Here are the two chains, each numbered sequentially from its first residue.

Target, a bacterial bifunctional deaminase-reductase C-terminal domain-containing protein (possibly one domain of it): MRKLILGLAITLDGYIEGPNGEFDWCFTDQDYGLNEFFTGIDAIFIGRKSYEVAQQYAENHPDEVIPGMPALTEYVFSKTLRSVKSGAVLLSEDVMDEARRIKEQPGKDIWLFGGATLTEAMMKEGLVDELWLSVHPILLGGGRPLFGLSDERIPLTLLKTKSYSTGLVSLHYKVNKKED
Starting binder, a 69-residue minibinder: GDDDDDDARRRVRSFIREIKKGFKSPFAFRLFQFYFPDLFAAASSPSSPADVDKKIAAARRFFDVVKDQ

Here is the predicted structure of the unmutated complex.
Amino acid sequence: MRKLILGLAITLDGYIEGPNGEFDWCFTDQDYGLNEFFTGIDAIFIGRKSYEVAQQYAENHPDEVIPGMPALTEYVFSKTLRSVKSGAVLLSEDVMDEARRIKEQPGKDIWLFGGATLTEAMMKEGLVDELWLSVHPILLGGGRPLFGLSDERIPLTLLKTKSYSTGLVSLHYKVNKKED
Amino acid sequence: GDDDDDDARRRVRSFIREIKKGFKSPFAFRLFQFYFPDLFAAASSPSSPADVDKKIAAARRFFDVVKDQ
Repeated sequence: MRKLILGLAITLDGYIEGPNGEFDWCFTDQDYGLNEFFTGIDAIFIGRKSYEVAQQYAENHPDEVIPGMPALTEYVFSKTLRSVKSGAVLLSEDVMDEARRIKEQPGKDIWLFGGATLTEAMMKEGLVDELWLSVHPILLGGGRPLFGLSDERIPLTLLKTKSYSTGLVSLHYKVNKKED
Repeated sequence: GDDDDDDARRRVRSFIREIKKGFKSPFAFRLFQFYFPDLFAAASSPSSPADVDKKIAAARRFFDVVKDQ
């Protein structure tokens, strides 16, 4: 079964962006394990807004090959899009059942890109298998939290950690299911 | 030699800092990181000047399209 992995930058106090979308606090001086992460995935779960940004670029540069870009299947979650580019898959109905079906297929793991709405829905449905969090050494004090209110506590198992001289700590957790 | 590799890394780091300030959305910047992982690797690894120039040019084209998102 393929793992659905939520991988993103987060502040120590749990925000993924500031109140006005601020992300100036994200370190960019090195890759922080991003290339290694990309070797393990062959698919992305992405929302409409992020898909449209990527599509706008592709339409303006149809013949361009981006060096080092991972080859992966895009699964686009949208009730408002009517179609997606060749090679992508539009998911608009029964999306949680479709997500489960995709996870049962053979393949590498799946990157849950987001946005925030898709991420929250996948977490609520118990579909997220792993968290890969790049925890930045900052208390942001406000913004968009990654983890909202939940009806239940969700226990985690530490899989891997790595600290950097910048103070960034990479945390990789398994999300334990209720039957575990 | 080694000085050329250090100069290339510094150019990459400077470019990334410049570009990051220009993005309005963390989602657009995350797509940028996803589309150009070799650029971010070049910020901390040796790369030829010609390879760095190609990576920067492609990344700037992406930024010009999506910077207002």

The structures and the binding outcomes below are all computed estimates, and nothing here has been tested at the bench. The modelled site on the target has three parts. One is a greasy patch formed by Phe38, Val53, Ala54, Ile66, Met69, Pro70, Leu72, Trp111 and Phe113. The second is a polar loop running from Phe23 to Asp31, with several exposed backbone groups. The third is a helix edge carrying Gln56, Tyr57 and Asn60, with His61 and Glu64 just beyond. The binder's helix 2 covers the greasy patch, helices 1 and 3 flank the loop, and helix 4 runs along the helix edge. Each candidate was built on the best design so far, which I'll call the reference.

The first candidate carried L31R, in the middle of helix 2. Relative to the reference, L31R was predicted to leave the association with the target about the same. Leu31 had packed on the target's Val53, Ala54 and Phe113. Arg31 kept only Phe113 and formed a salt bridge with Glu74, though it also sat near the like-charged Lys85. The new charge pair may roughly have paid for the lost greasy contact. The reference stayed as it was.

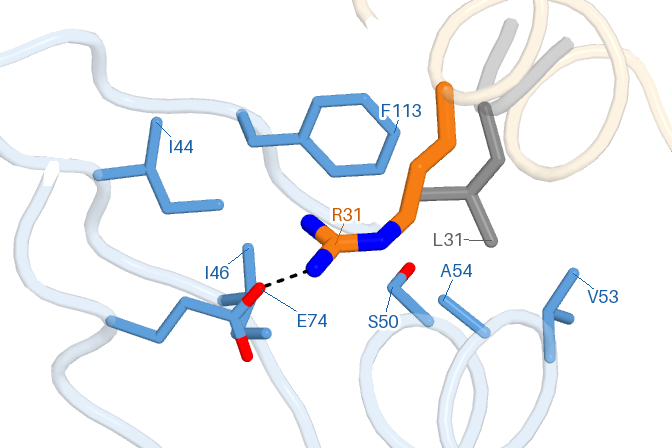
Close-up of L31R, with the old side chain in gray, the new one in orange and target residues including Val53, Glu74 and Phe113 in blue. The close-ups each come from a single predicted structure, whose polar contacts are dashed; the text follows the consensus of the predictions, so the two can differ.

Next was F34Y, about one helical turn along. The F34Y binder was likely much tighter than the reference, by prediction. Phe34 had packed on the target's Phe38, Pro70, Leu72 and Trp111. Tyr34 kept the last three, added Ile44 and Met69, and made an H-bond to Glu74. A ring that stays in the greasy pocket while its hydroxyl meets an acid is a plausible reason. F34Y was carried forward into the reference.

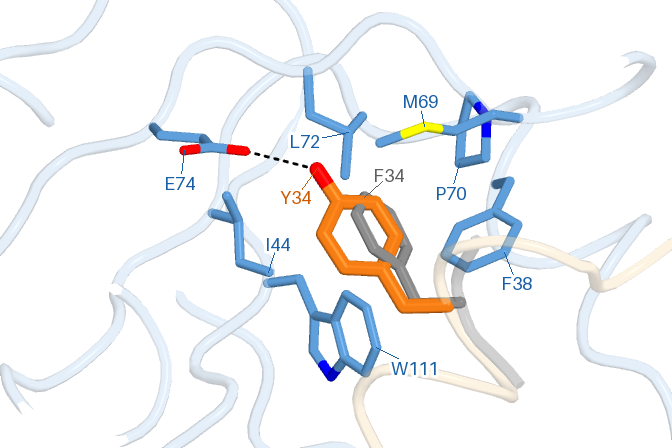
Close-up of F34Y with target residues including Ile44, Met69, Glu74 and Trp111.

On helix 4, the mutation was R61Y. What R61Y does, basically, is reduce binding, and by a wide margin in the prediction. Arg61 had packed on the target's His61 and formed a salt bridge with Glu64. The model could not place the tyrosine variant with confidence, so its new contacts can't be read. Tyrosine has no positive charge to offer Glu64, which may be the problem. The reference was kept.

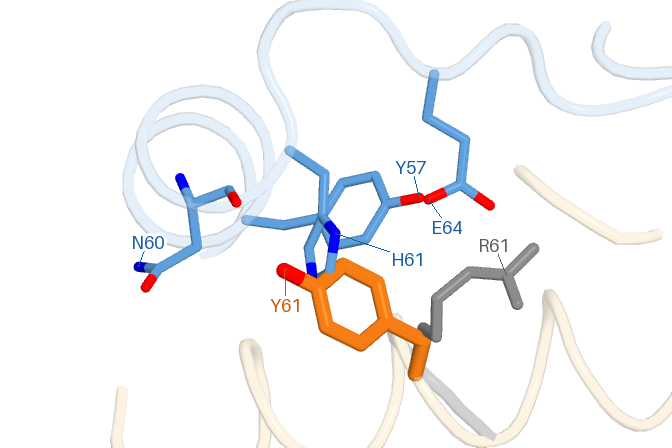
Close-up of R61Y, laid onto the earlier design's pose, with target residues Tyr57, Asn60, His61 and Glu64.

The next candidate paired P26M, at the start of helix 2, with A43H on helix 3. Mutant P26M plus A43H; predicted classification: strongly affinity-reducing. Pro26 had packed on the target's Glu17 and Phe23, and Ala43 on Asp29. No trustworthy placement came out for either new side chain, and the pair can't be split to assign blame. Neither mutation was kept.

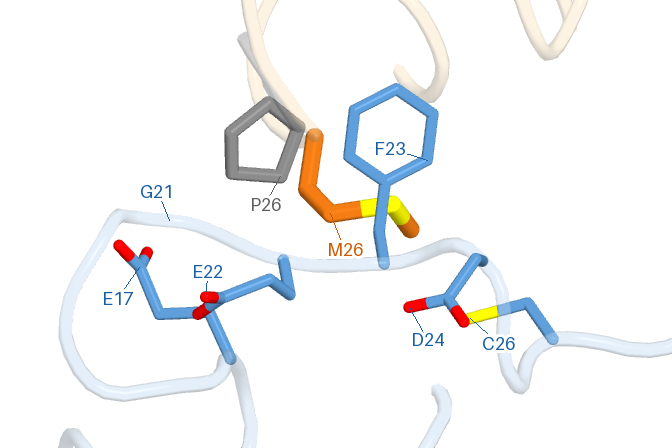
Close-up of P26M, laid onto the earlier design's pose, with target residues including Glu17, Phe23 and Asp24.

P26I then tested the same position alone. The P26I variant's predicted affinity for the target decreased sharply. Again the contacts at stake were Glu17 and Phe23, and again the model gave no reliable pose. A bulkier greasy side chain beside the charged Glu17 may simply suit this spot poorly. The reference was unchanged.

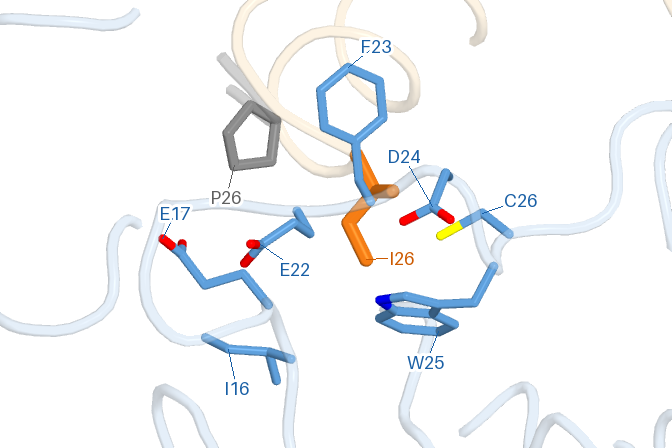
Close-up of P26I, laid onto the earlier design's pose, with target residues including Ile16, Glu17 and Phe23.

Back at position 31, L31A came together with A41S on helix 3. The double variant is predicted to bind much more weakly than the reference. Leu31 had been packing on the target's Ser50, Val53 and Phe113, and Ala31 reached only Val53. Ser41 gained H-bonds to Asp31 and Asn35, where Ala41 had made only marginal contact. The smaller side chain at 31 may have cost more than the serine returned, but the two weren't separated. Both were dropped.

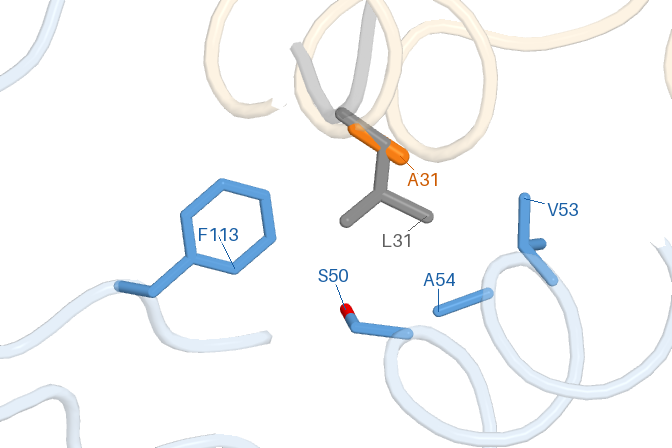
Close-up of L31A with target residues Ser50, Val53, Ala54 and Phe113.

V66I added a single carbon on helix 4. Relative to the reference, V66I was predicted to weaken the association with the target severely. Both side chains packed on the target's Val53, so the direct contact looked unchanged. The losses were elsewhere: Arg30's H-bond to the backbone of Gly7, Leu31's packing on Ser50 and Tyr34's H-bond to Glu74. The extra bulk may have disturbed those contacts, though that is a guess. The reference stayed put.

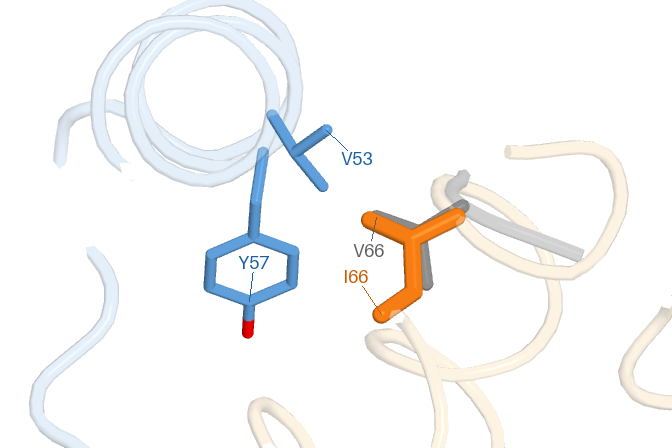
Close-up of V66I with target residues Val53 and Tyr57.

Near the C-terminus, V65P was combined with Q69A. The binder was likely far looser than the reference, according to the prediction. Val65 had packed on the target's Gln56, Tyr57 and Asn60, while Gln69 packed on Val53 and made an H-bond to Gln56. Neither replacement was placed confidently. Proline tends to disrupt a helix, and alanine can't replace glutamine's side-chain H-bond, so either could have contributed. Neither went forward.

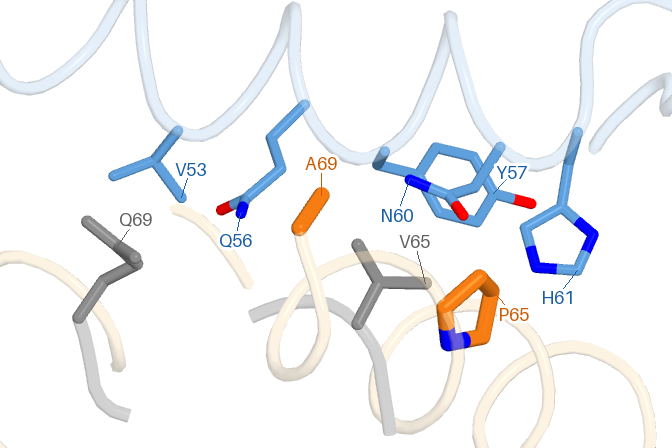
Close-up of V65P and Q69A, laid onto the earlier design's pose, with target residues including Val53, Gln56 and Tyr57.

S25K and A58Y, in the loop before helix 2 and on helix 4, were tried together. What the pair does, basically, is reduce binding, with a large predicted drop. Both original residues had been peripheral, Ser25 just grazing the target's Phe23 and Ala58 just grazing Glu64. The model was unsure where the two larger side chains would go, so the contacts don't explain the result. The reference was retained.

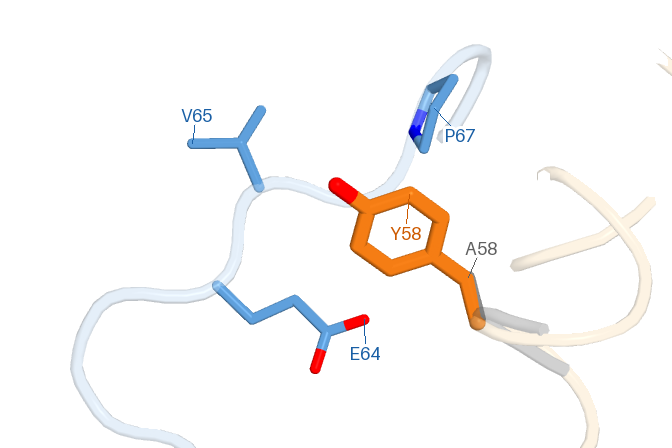
Close-up of A58Y, laid onto the earlier design's pose, with target residues Glu64, Val65 and Pro67.

Position 26 came up again as P26L. Mutant P26L; predicted classification: strongly affinity-reducing. The proline's packing on the target's Glu17 and Phe23 was once more what stood to be lost, and leucine's own contacts were too uncertain to list. Leucine is another bulky greasy side chain next to Glu17, so the inference offered for isoleucine would fit here too. Pro26 remained in the reference.

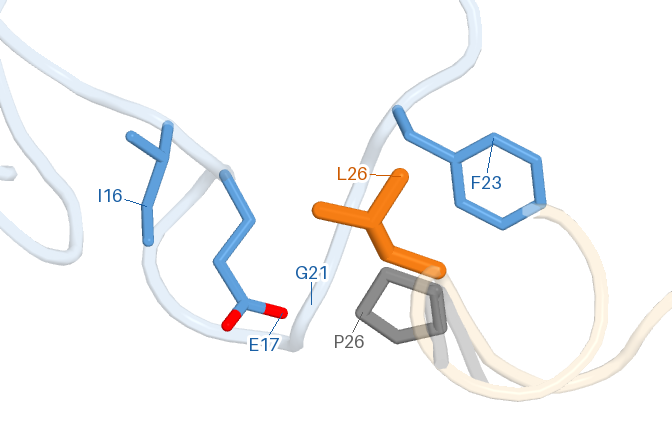
Close-up of P26L with target residues Ile16, Glu17, Gly21 and Phe23.

The following candidate joined P26R to A41K. The double variant's predicted affinity for the target increased, a plain gain. Arg26 packed on the target's Ile16 and Phe23, and its side chain made H-bonds to the backbone of Ala9 and Ile16. Lys41 touched Asp31 and Asn35 only marginally, as Ala41 had. Arginine's ability to H-bond with exposed backbone may have helped, but no variant separated the two mutations. Both were carried forward.

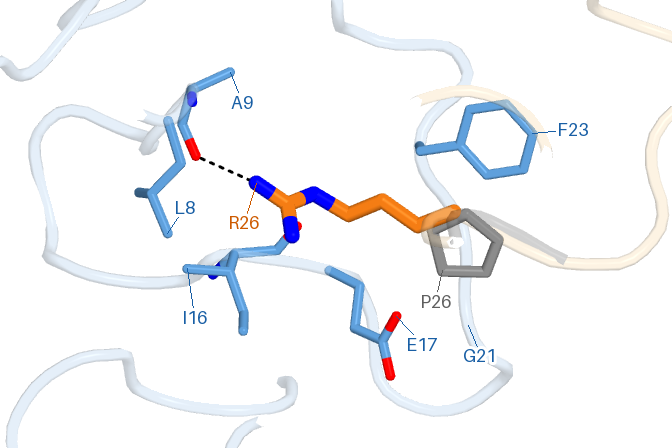
Close-up of P26R with target residues including Ala9, Ile16, Glu17 and Phe23.

L31N was then combined with F40Y on helix 3. By prediction, this variant should bind the target much less tightly than the reference. Leu31 had packed on the target's Ser50, Val53 and Phe113. Asn31 held on to Val53 and made an H-bond to the backbone of Ser50. Tyr40 still packed on Thr28 and Asp31, as Phe40 had, but the backbone-to-backbone H-bond with Asp31 was gone. Trading a greasy side chain for a polar one against Val53 and Phe113 may have hurt, though F40Y could share the blame. Neither was adopted.

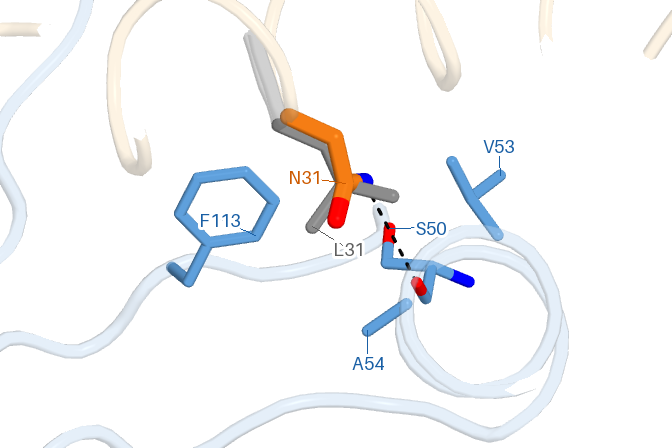
Close-up of L31N with target residues Ser50, Val53, Ala54 and Phe113.

R30K and Q33D, both on helix 2, came as a pair. Relative to the reference, the pair was predicted to weaken the association with the target by a large margin. Arg30's side chain had made H-bonds to the backbone of Gly7 and Phe113 while packing on Phe113. Gln33 had only brushed Leu34 and Phe38. The replacements had no dependable pose. Lysine has fewer H-bonding groups than arginine, which may matter here, but the new aspartate clouds the picture. The reference was kept.

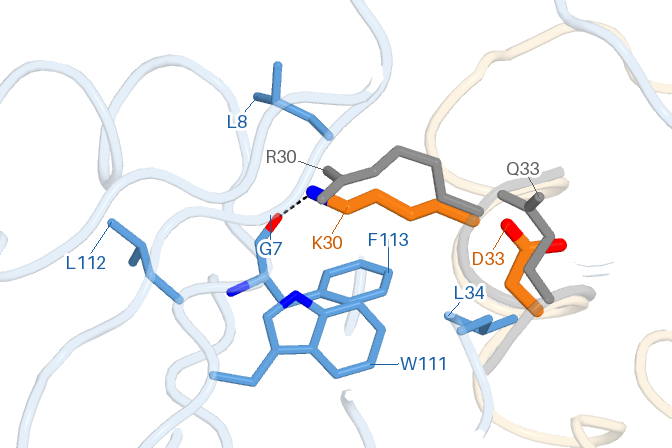
Close-up of R30K and Q33D with target residues including Gly7, Leu34 and Phe113.

P49I changed a loop residue between helices 3 and 4. The binder was likely tighter than the reference, a plain predicted improvement. Neither Pro49 nor Ile49 had a lasting contact with the target. Elsewhere, Lys55 began packing on the target's Pro67 and Pro37 stopped packing on Gly68. Those small shifts don't really explain the gain. P49I was carried forward.

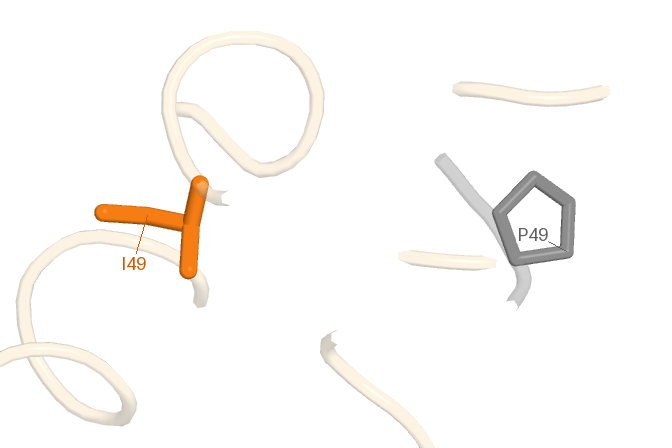
Close-up of P49I, with the old binder laid onto the new pose and no target residue close enough to be drawn.

R30F tested position 30 by itself. What R30F does, basically, is reduce binding, a plain drop in the prediction. Phe30 packed on the target's Cys26 and Phe113, but Arg30's H-bonds to the backbone of Gly7 and Phe113 disappeared. Arg26 also exchanged its backbone H-bonds for a salt bridge with Glu17. A phenylalanine side chain can't make such H-bonds, which is a likely reason. Arg30 stayed in the reference.

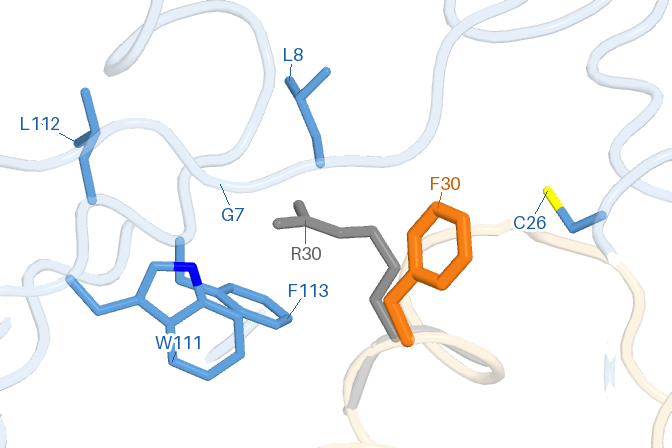
Close-up of R30F with target residues including Gly7, Cys26 and Phe113.

F27N came next on helix 2. Mutant F27N; predicted classification: roughly affinity-neutral. Phe27 had packed on the target's Lys49, Ser50 and Val53, whereas Asn27 packed on Phe113. Arg26 gained a salt bridge with Glu17 and lost its H-bonds to the backbone of Ala9 and Ile16. These gains and losses may have roughly cancelled. The mutation was not carried forward.

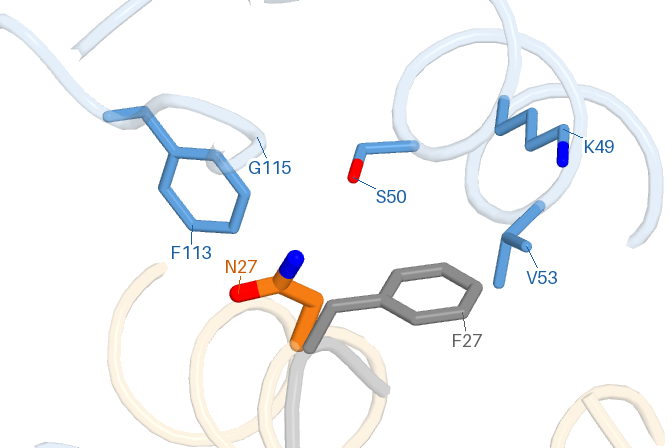
Close-up of F27N with target residues including Lys49, Ser50, Val53 and Phe113.

R13H on helix 1 was paired with Y35W on helix 2. The double variant's predicted affinity for the target decreased sharply. Arg13's side chain had made an H-bond to the backbone of Asp29, and His13 only packed on that residue. Trp35 packed on the same Ala54, Tyr57, Ile66 and Met69 as Tyr35. Phe27 lost its contacts with Lys49, Ser50 and Val53. The lost H-bond may have mattered, but tryptophan's larger size can't be ruled out. Both were rejected.

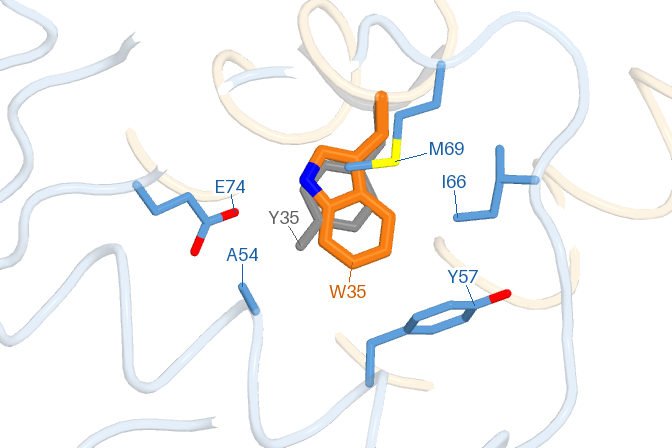
Close-up of Y35W with target residues Ala54, Tyr57, Ile66, Met69 and Glu74.

The overall best was therefore the reference carrying F34Y, P26R, A41K and P49I, predicted to bind far better than the starting design: GDDDDDDARRRVRSFIREIKKGFKSRFAFRLFQYYFPDLFKAASSPSSIADVDKKIAAARRFFDVVKDQ

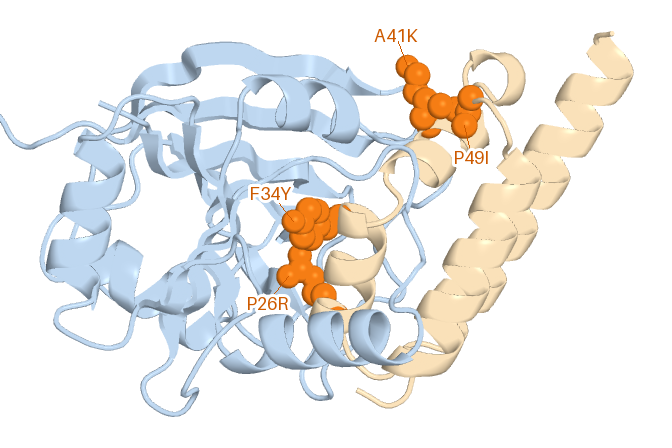
The whole final complex, with the target in pale blue, the binder in pale orange and the side chains that differ from the start as orange spheres.

So what does this target seem to want? The predictions favor a mostly greasy helix 2 with polar groups at chosen points. Position 34 wants an aromatic ring with a hydroxyl, to fill the pocket around Trp111 and reach Glu74; this is the clearest lesson, since F34Y was tested alone. Position 30 favors arginine, which can pack on Phe113 and H-bond to nearby backbone; in the predictions, phenylalanine lost ground alone, and lysine did so alongside Q33D. At position 26, avoid isoleucine and leucine, and probably methionine; arginine looks promising, though it arrived with A41K. Leucine is a sound choice at 31. Arginine was tolerated there in the starting design, while alanine and asparagine appeared only in losing pairs. Position 27 seems more forgiving, as asparagine was predicted to do about as well as phenylalanine.

On helix 4, the predictions favor keeping a positive charge at 61 to face Glu64, and keeping valine at 66, where even one extra carbon was costly. Proline at 65 is best avoided, though it was tested only with Q69A. Keeping Arg13 and Tyr35 is the cautious choice, since their replacements failed together. Finally, P49I is a reminder that a residue away from the interface can shift the prediction for reasons the contacts don't reveal.